# Mutating a minibinder against a *Desulfomonile tiedjei* protein

The target was the dinitrogenase iron-molybdenum cofactor biosynthesis domain-containing protein from *Desulfomonile tiedjei*.

Target sequence: MNVKRVLVPLLGDDVAPRFDLAPEALIATVDSEGRVAFEKSIVLPQASAETLCRLIMSEKIDMVICCAIEEEYYQYLAWKKIHVVDSVIGPFDRVLDKLSTGSISSGEVLLDD

Starting binder sequence: MFWKKLKGDFDIKTFMAELLMSLKKRPVEDLEENLEEMEEMEDQDLSEKVKKVLKKIIKIVKKKIKKKKKKQ

This is the structural model for those sequences.
């Protein structure tokens, strides 16, 4: 069974513009049939990339969907075998909808009309 | 290179995300200025990924400007 745990750094209802300044993170699961289940939202004690990376490791995240991320953190997560989908812009509900239809690629602009 | 202009993939991605988050609240004059800035950004040496996103955002902002002007 290929269940993926996905983390999305948030600012309000949107993917956080900066990974290193996100005050909150959303965690969801995607099952092998593409069903997306919201698991929880976590307010970070400090909005920092180091805090977020520690959460990513402790929550056993498989995939991070973010917008702007500095190269050092991108490489760190990749070194830890975590799939980083970067340059994603839009509200988190659109991100979850996109995930439920298959896959999400770096550079997606996901807007509600 | 003027410091007030955004440069590079990271800064431009951050700008685009923040712009879209506030799109409904921005007055048309601000959006017109942002559009000009973004059209200048297309001339930078940006990754293909960021160029694709920038082109999408430019279209979205143009459409929003047109919509706001109709509502005067």
């Amino acid at each position: 069974m290929n269940v993926k745990r996905v983390l999305v750094p948030l600012l309000g209802d949107d993917v956080a513009p900066r990974f290193d300044l996100a005050p909150e993170a959303l965690i969801a699961t995607v099952d092998s049939e593409g069903r997306v289940a919201f698991e929880k939202s976590i307010v970070l004690p400090q909005a920092s990339a180091e805090t977020l990376c520690r959460l990513i490791m402790s929550e056993k995240i498989d995939m991070v969907i973010c917008c702007a991320i500095e190269e050092e953190y991108y490489q760190y997560l990749a070194w830890k075998k975590i799939h980083v989908v970067d340059s994603v812009i839009g509200p988190f509900d659109r991100v979850l909808d996109k995930l439920s239809t298959g896959s999400i690629s770096s550079g997606e602009v996901l807007l509600d009309d | 290179m003027f410091w007030k202009k955004l440069k590079g993939d990271f800064d431009i991605k951050t700008f685009m995300a923040e712009l879209l988050m506030s799109l409904k609240k921005r007055p048309v004059e601000d959006l017109e200025e942002n559009l000009e800035e973004m059209e200048e950004m297309e001339d930078q040496d940006l990754s293909e990924k960021v160029k694709k996103v920038l082109k999408k955002i430019i279209k979205i902002v143009k459409k929003k400007i047109k919509k706001k002007k109709k509502k005067q």

Every structure and outcome described here was predicted, and none rests on a measurement.

## Design 1: K13→R

The starting binder served as the first reference. Its K13, in helix 1, formed a salt bridge with target D86, hydrogen-bonded to S87 and lay against A68 and S87. With K13→R, the design was expected to be a weaker binder and was set aside. It could not be placed reliably on the target. Arginine keeps the positive charge, so its broader end group may have been a poorer fit.

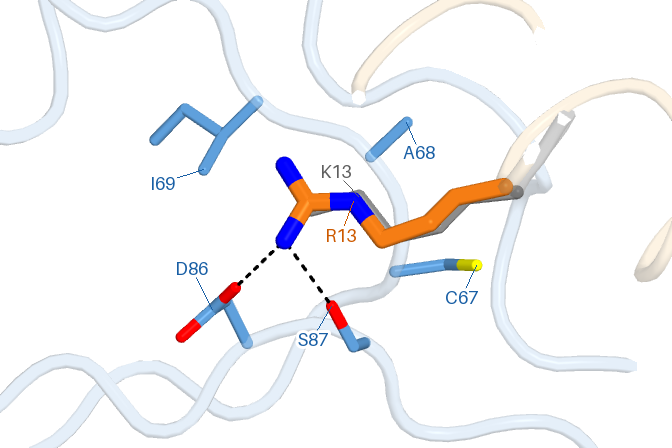
K13→R near target C67, A68, I69, D86 and S87, with the old side chain in gray, the new one in orange and target residues in blue. Each close-up shows one of several predicted models, with close polar atoms joined by dashes; some don't hold up in repeat predictions, and the text doesn't count them.

## Design 2: A17→L and V53→L

Binder A17 in helix 1 touched target P17 and I89, while binder V53 in helix 3 touched target G107. Changing both to leucine was expected to give a much weaker binder, so the reference stood. No dependable binding arrangement emerged. The larger side chains may have held the helices away from the target, though neither mutation was tested alone.

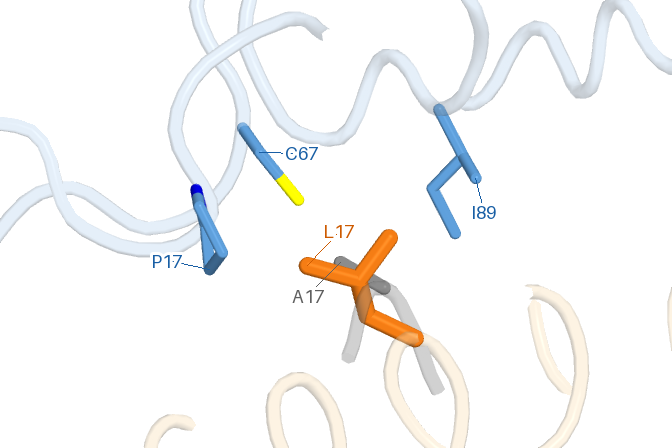
A17→L beside target P17, C67 and I89.

## Design 3: D9→P

D9→P replaced a binder residue in helix 1 that had no consistent contact with the target. The design was expected to be a far weaker binder and was dropped. Its position on the target was uncertain. Proline lacks a backbone amide hydrogen and restricts the chain, so it may have distorted the helix just before binder F10, which lay against target R18, A68, I69 and E70.

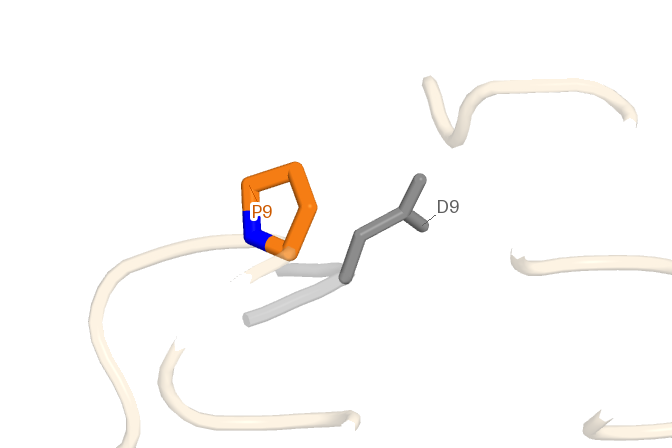
D9→P, with no target residue near enough to be drawn.

## Design 4: E18→N

Binder E18, in helix 1, rested against target P17, and E18→N made it shorter and neutral. A weaker binder was expected, and glutamate was retained. The prediction did not settle on a trustworthy complex. Glutamate's methylene groups can lie against a proline ring, and asparagine may have lacked the reach.

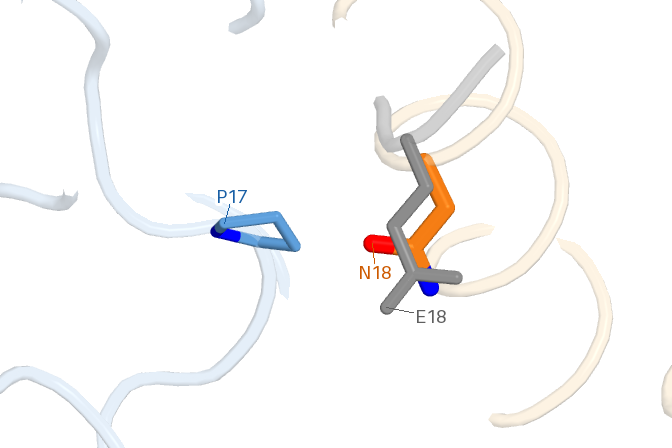
E18→N next to target P17.

## Design 5: L20→W

In helix 1, binder L20 made hydrophobic contact with target I89 and L111. The L20→W design was expected to be a weaker binder, leaving the reference unchanged. The tryptophan's contacts could not be assigned with confidence. Although also hydrophobic, its large, rigid ring probably matched this patch less well than leucine did.

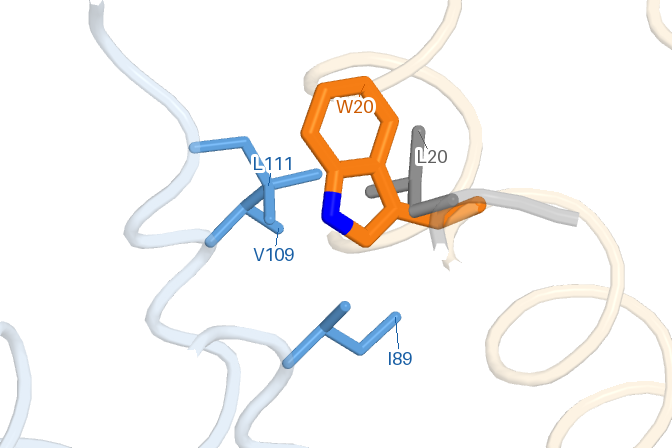
L20→W with target I89, V109 and L111.

## Design 6: A17→Y

A17→Y put an aromatic ring in helix 1, where the binder's methyl group had met target P17 and I89. This design was expected to be a much weaker binder and was not kept. No reliable complex was obtained. As a single mutation, it suggested more directly than design 2 that position 17 had little spare room.

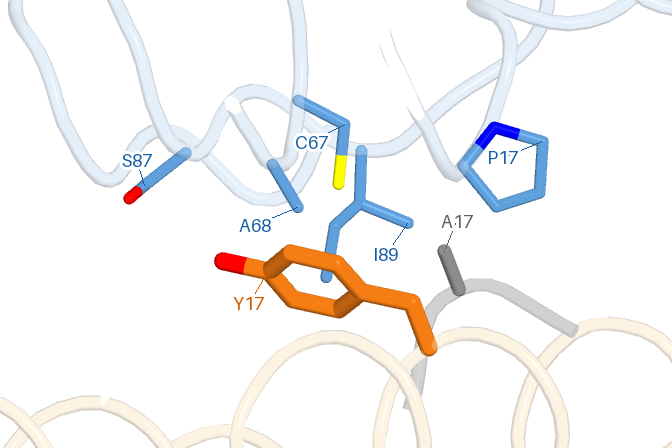
A17→Y among target P17, C67, A68, S87 and I89.

## Design 7: A17→Y and K49→H

Here A17→Y, at the contact with target P17 and I89, was paired with K49→H in helix 3. Binder K49 had formed a salt bridge with target D86 and touched S106. The expectation was a far weaker binder, and neither mutation was adopted. The binding geometry was unresolved. Histidine, mostly neutral, would probably weaken the salt bridge, but tyrosine alone had already produced a large predicted loss.

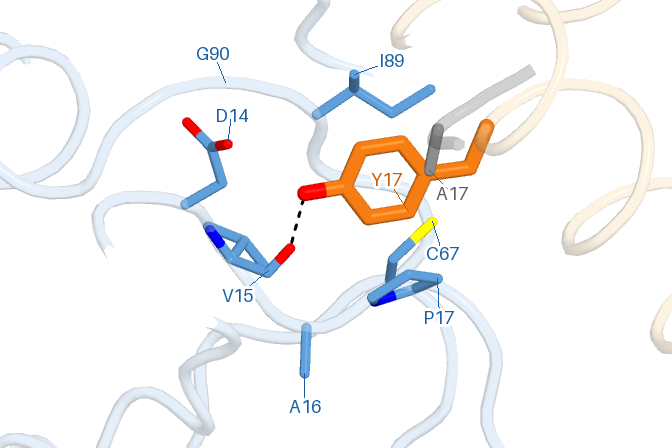
A17→Y with target D14, V15, A16, P17, C67, I89 and G90.

## Design 8: E48→P

E48→P altered a binder residue in helix 3 that had no consistent contact with the target. The design was expected to be a stronger binder and became the reference. P48 likewise made no lasting contact, and binder L20 lost its contact with target L111, so the contacts did not explain the gain. Proline may have favorably constrained the backbone beside binder K49.

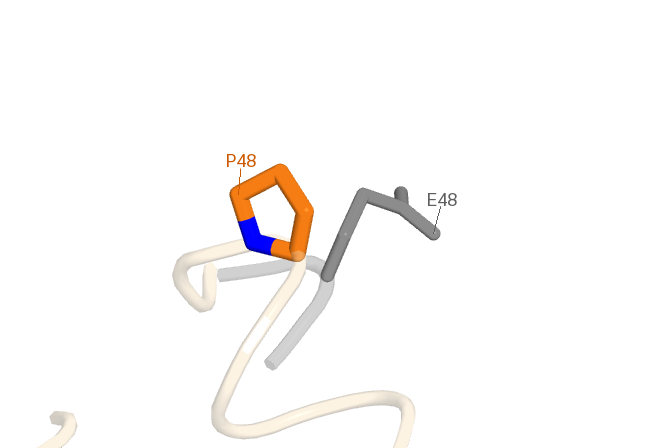
E48→P, with no target residue within drawing distance.

## Design 9: K49→Y

On the P48 background, K49→Y replaced the helix 3 lysine that paired with target D86 and touched S106. A weaker binder was expected, so lysine stayed. Tyrosine found no steady partner. Binder L20 regained target L111, but binder K13 lost target A68, binder I57 lost target V109, and binder K56 lost a hydrogen bond to the target's G107 backbone. The salt bridge may have helped seat helix 3.

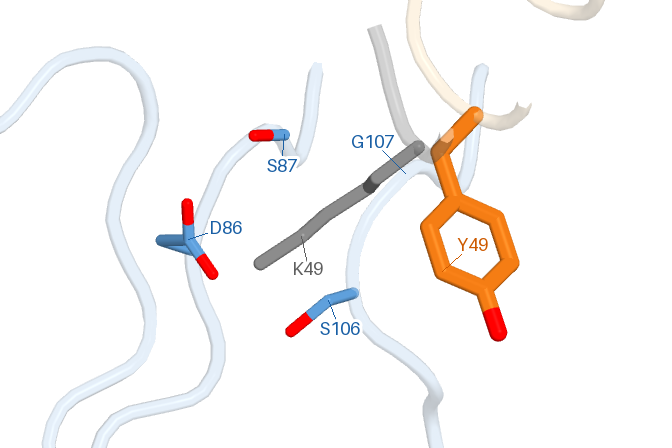
K49→Y near target D86, S87, S106 and G107.

## Design 10: L20→Q

Binder L20 in helix 1 touched target I89 in the reference, and L20→Q substituted a polar side chain of similar size. The result was expected to be a much weaker binder and was discarded. Its placement was unreliable. An amide is costly to bury against hydrocarbon, so this result and design 5 suggested that both hydrophobicity and shape mattered here.

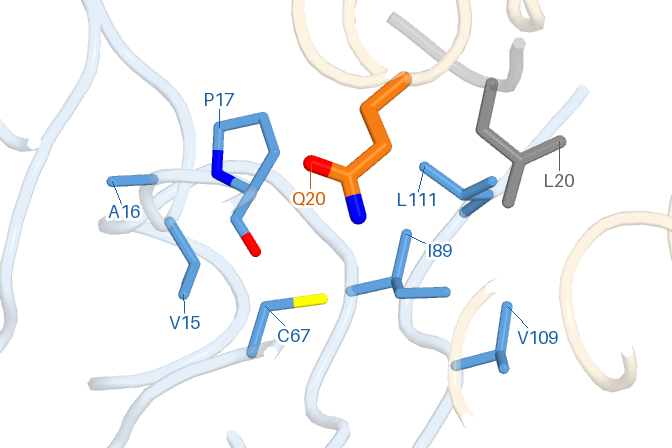
L20→Q with target V15, A16, P17, C67, I89, V109 and L111.

## Design 11: E18→D

E18→D kept the charge of the helix 1 residue resting on target P17 but removed a methylene group. The design was expected to be a far weaker binder, and the reference held. No clear binding mode appeared. Since asparagine had also fared worse than glutamate, charge alone seemed an unlikely explanation. Both replacements are shorter and less favorable in helices.

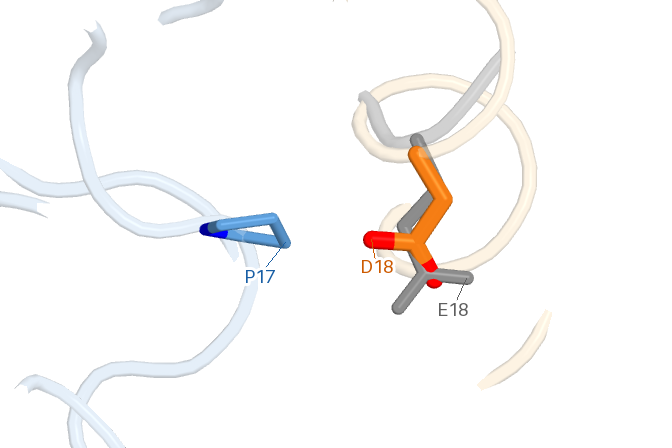
E18→D beside target P17.

## Design 12: F10→R and T14→W

Both mutations lay in helix 1, where binder F10 had contacted target R18, A68, I69 and E70, and binder T14 had contacted target R18. Together they were expected to make a much weaker binder, and neither was carried forward. The modelled complex was too uncertain to interpret. Arginine may have been repelled by target R18, or tryptophan may have crowded it, but the effects could not be separated.

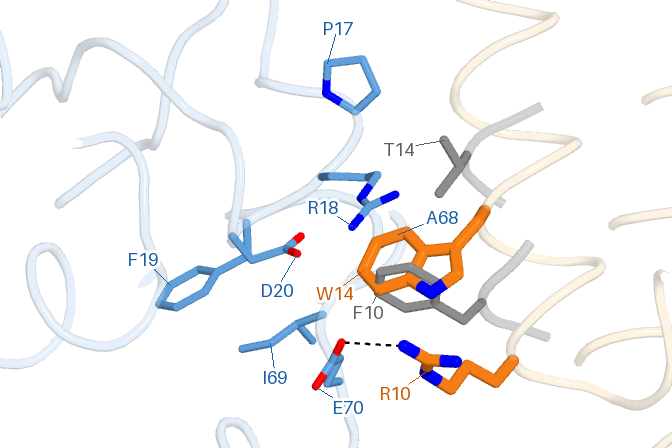
F10→R and T14→W with target P17, R18, F19, D20, A68, I69 and E70.

## Design 13: K13→N

K13→N shortened and neutralized the helix 1 residue that paired with target D86, hydrogen-bonded to S87 and touched A68 and S87. A far weaker binder was expected, and the mutation was rejected. The design had no well-defined position on the target. Asparagine lacks both lysine's charge and its long hydrocarbon stem, and either loss could have contributed.

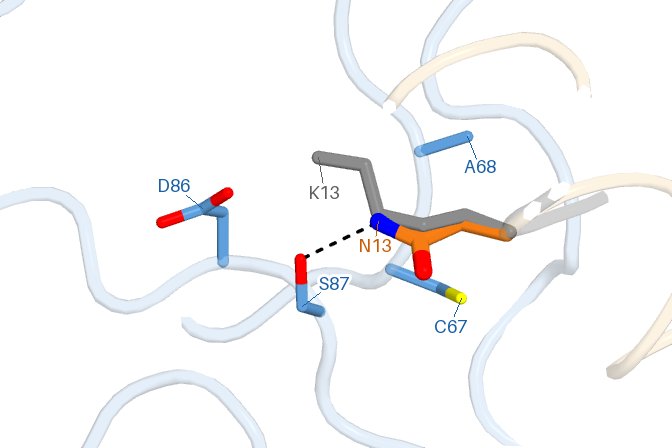
K13→N near target C67, A68, D86 and S87.

## Design 14: I57→V

Binder I57, in helix 3, lay against target V109, and I57→V trimmed it by one carbon. This design was expected to be a stronger binder and became the reference, carrying P48 and V57. Valine only grazed target I89 and V109, while target L111 lost contact with binder I60 and regained it with binder L20. The smaller residue may have let the helices settle differently, though the contacts offered no clear explanation.

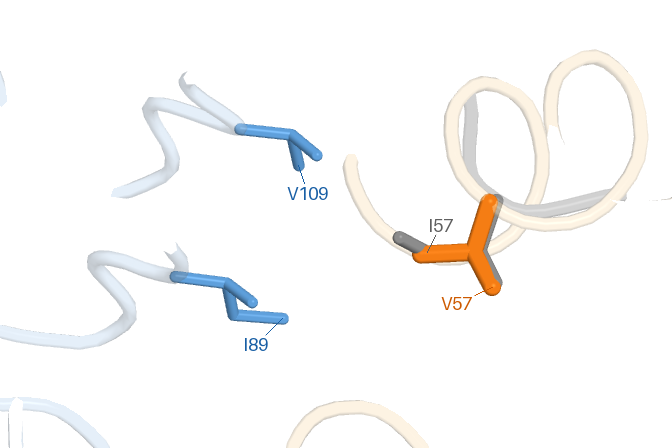
I57→V beside target I89 and V109.

## Design 15: A17→K

A17→K placed a long, charged side chain at the helix 1 position facing target P17 and I89. The design was expected to be a much weaker binder, so alanine remained. No convincing complex was predicted. Lysine may have added the cost of burying a charge, but greater size was the feature it shared with leucine and tyrosine.

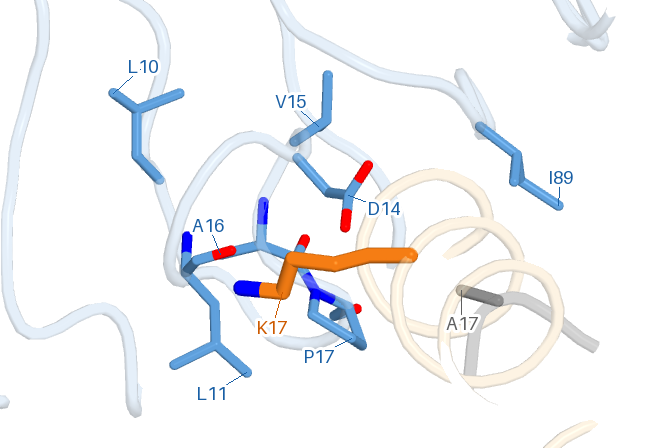
A17→K, laid onto the reference's pose, with target L10, L11, D14, V15, A16, P17 and I89.

## Design 16: K13→L and K52→E

In the reference, binder K13 in helix 1 formed a salt bridge with target D86 and both touched and hydrogen-bonded to S87. Binder K52 in helix 3 had no regular target contact. With K13→L and K52→E, the design was expected to be a much stronger binder and became the reference.

L13 nestled against target C67, A68 and S87, while E52 made no steady contact. Binder K49 kept its salt bridge to target D86 and gained contact with S87. A preference for nonpolar packing at position 13 would fit the arginine and asparagine results too. However, E52 changed the binder's charge, and neither mutation could be credited alone.

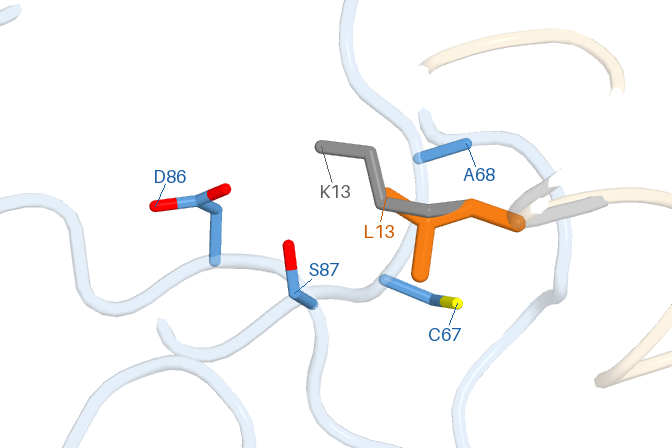
K13→L with target C67, A68, D86 and S87.

## The final design

Design 16 was the best overall. It carried K13→L, E48→P, K52→E and I57→V, had a confidently predicted interface, and was expected to be a far stronger binder than the starting sequence.

Final binder sequence: MFWKKLKGDFDILTFMAELLMSLKKRPVEDLEENLEEMEEMEDQDLSPKVKEVLKKVIKIVKKKIKKKKKKQ

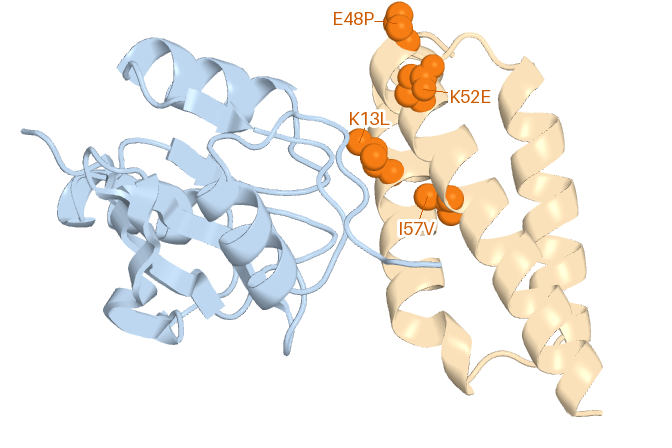
The whole final complex, with the target in pale blue, the binder in pale orange and side chains that differ from the start as orange spheres.

## What this target wants from a binder

The predictions favored a largely nonpolar face on binder helix 1. Aromatic F10 covered target R18 and A68 to E70, aliphatic L13 met target C67, A68 and S87, and L20 met target I89 and L111. Position 17 favored tiny alanine against target P17 and I89, and position 18 favored glutamate over shorter residues. Binder T14 touched target R18 and binder M21 touched target L11, D14 and P17, although F10 and T14 were only mutated together and M21 never was.

On helix 3, the predictions favored lysine at position 49, paired with target D86. Binder V53 and K56 lay along target G107, with K56 also reaching target V109. Binder K63 and K67, both untested, engaged target D113 through a salt bridge and a backbone hydrogen bond, respectively. Proline at 48 and valine at 57 were favored despite little or no direct contact, and glutamate at 52 was favored in combination with L13.

The changes to avoid, according to the predictions, were larger residues at 17, asparagine or aspartate at 18, glutamine or tryptophan at 20, arginine or asparagine at 13, tyrosine at 49, proline at 9, and F10→R combined with T14→W.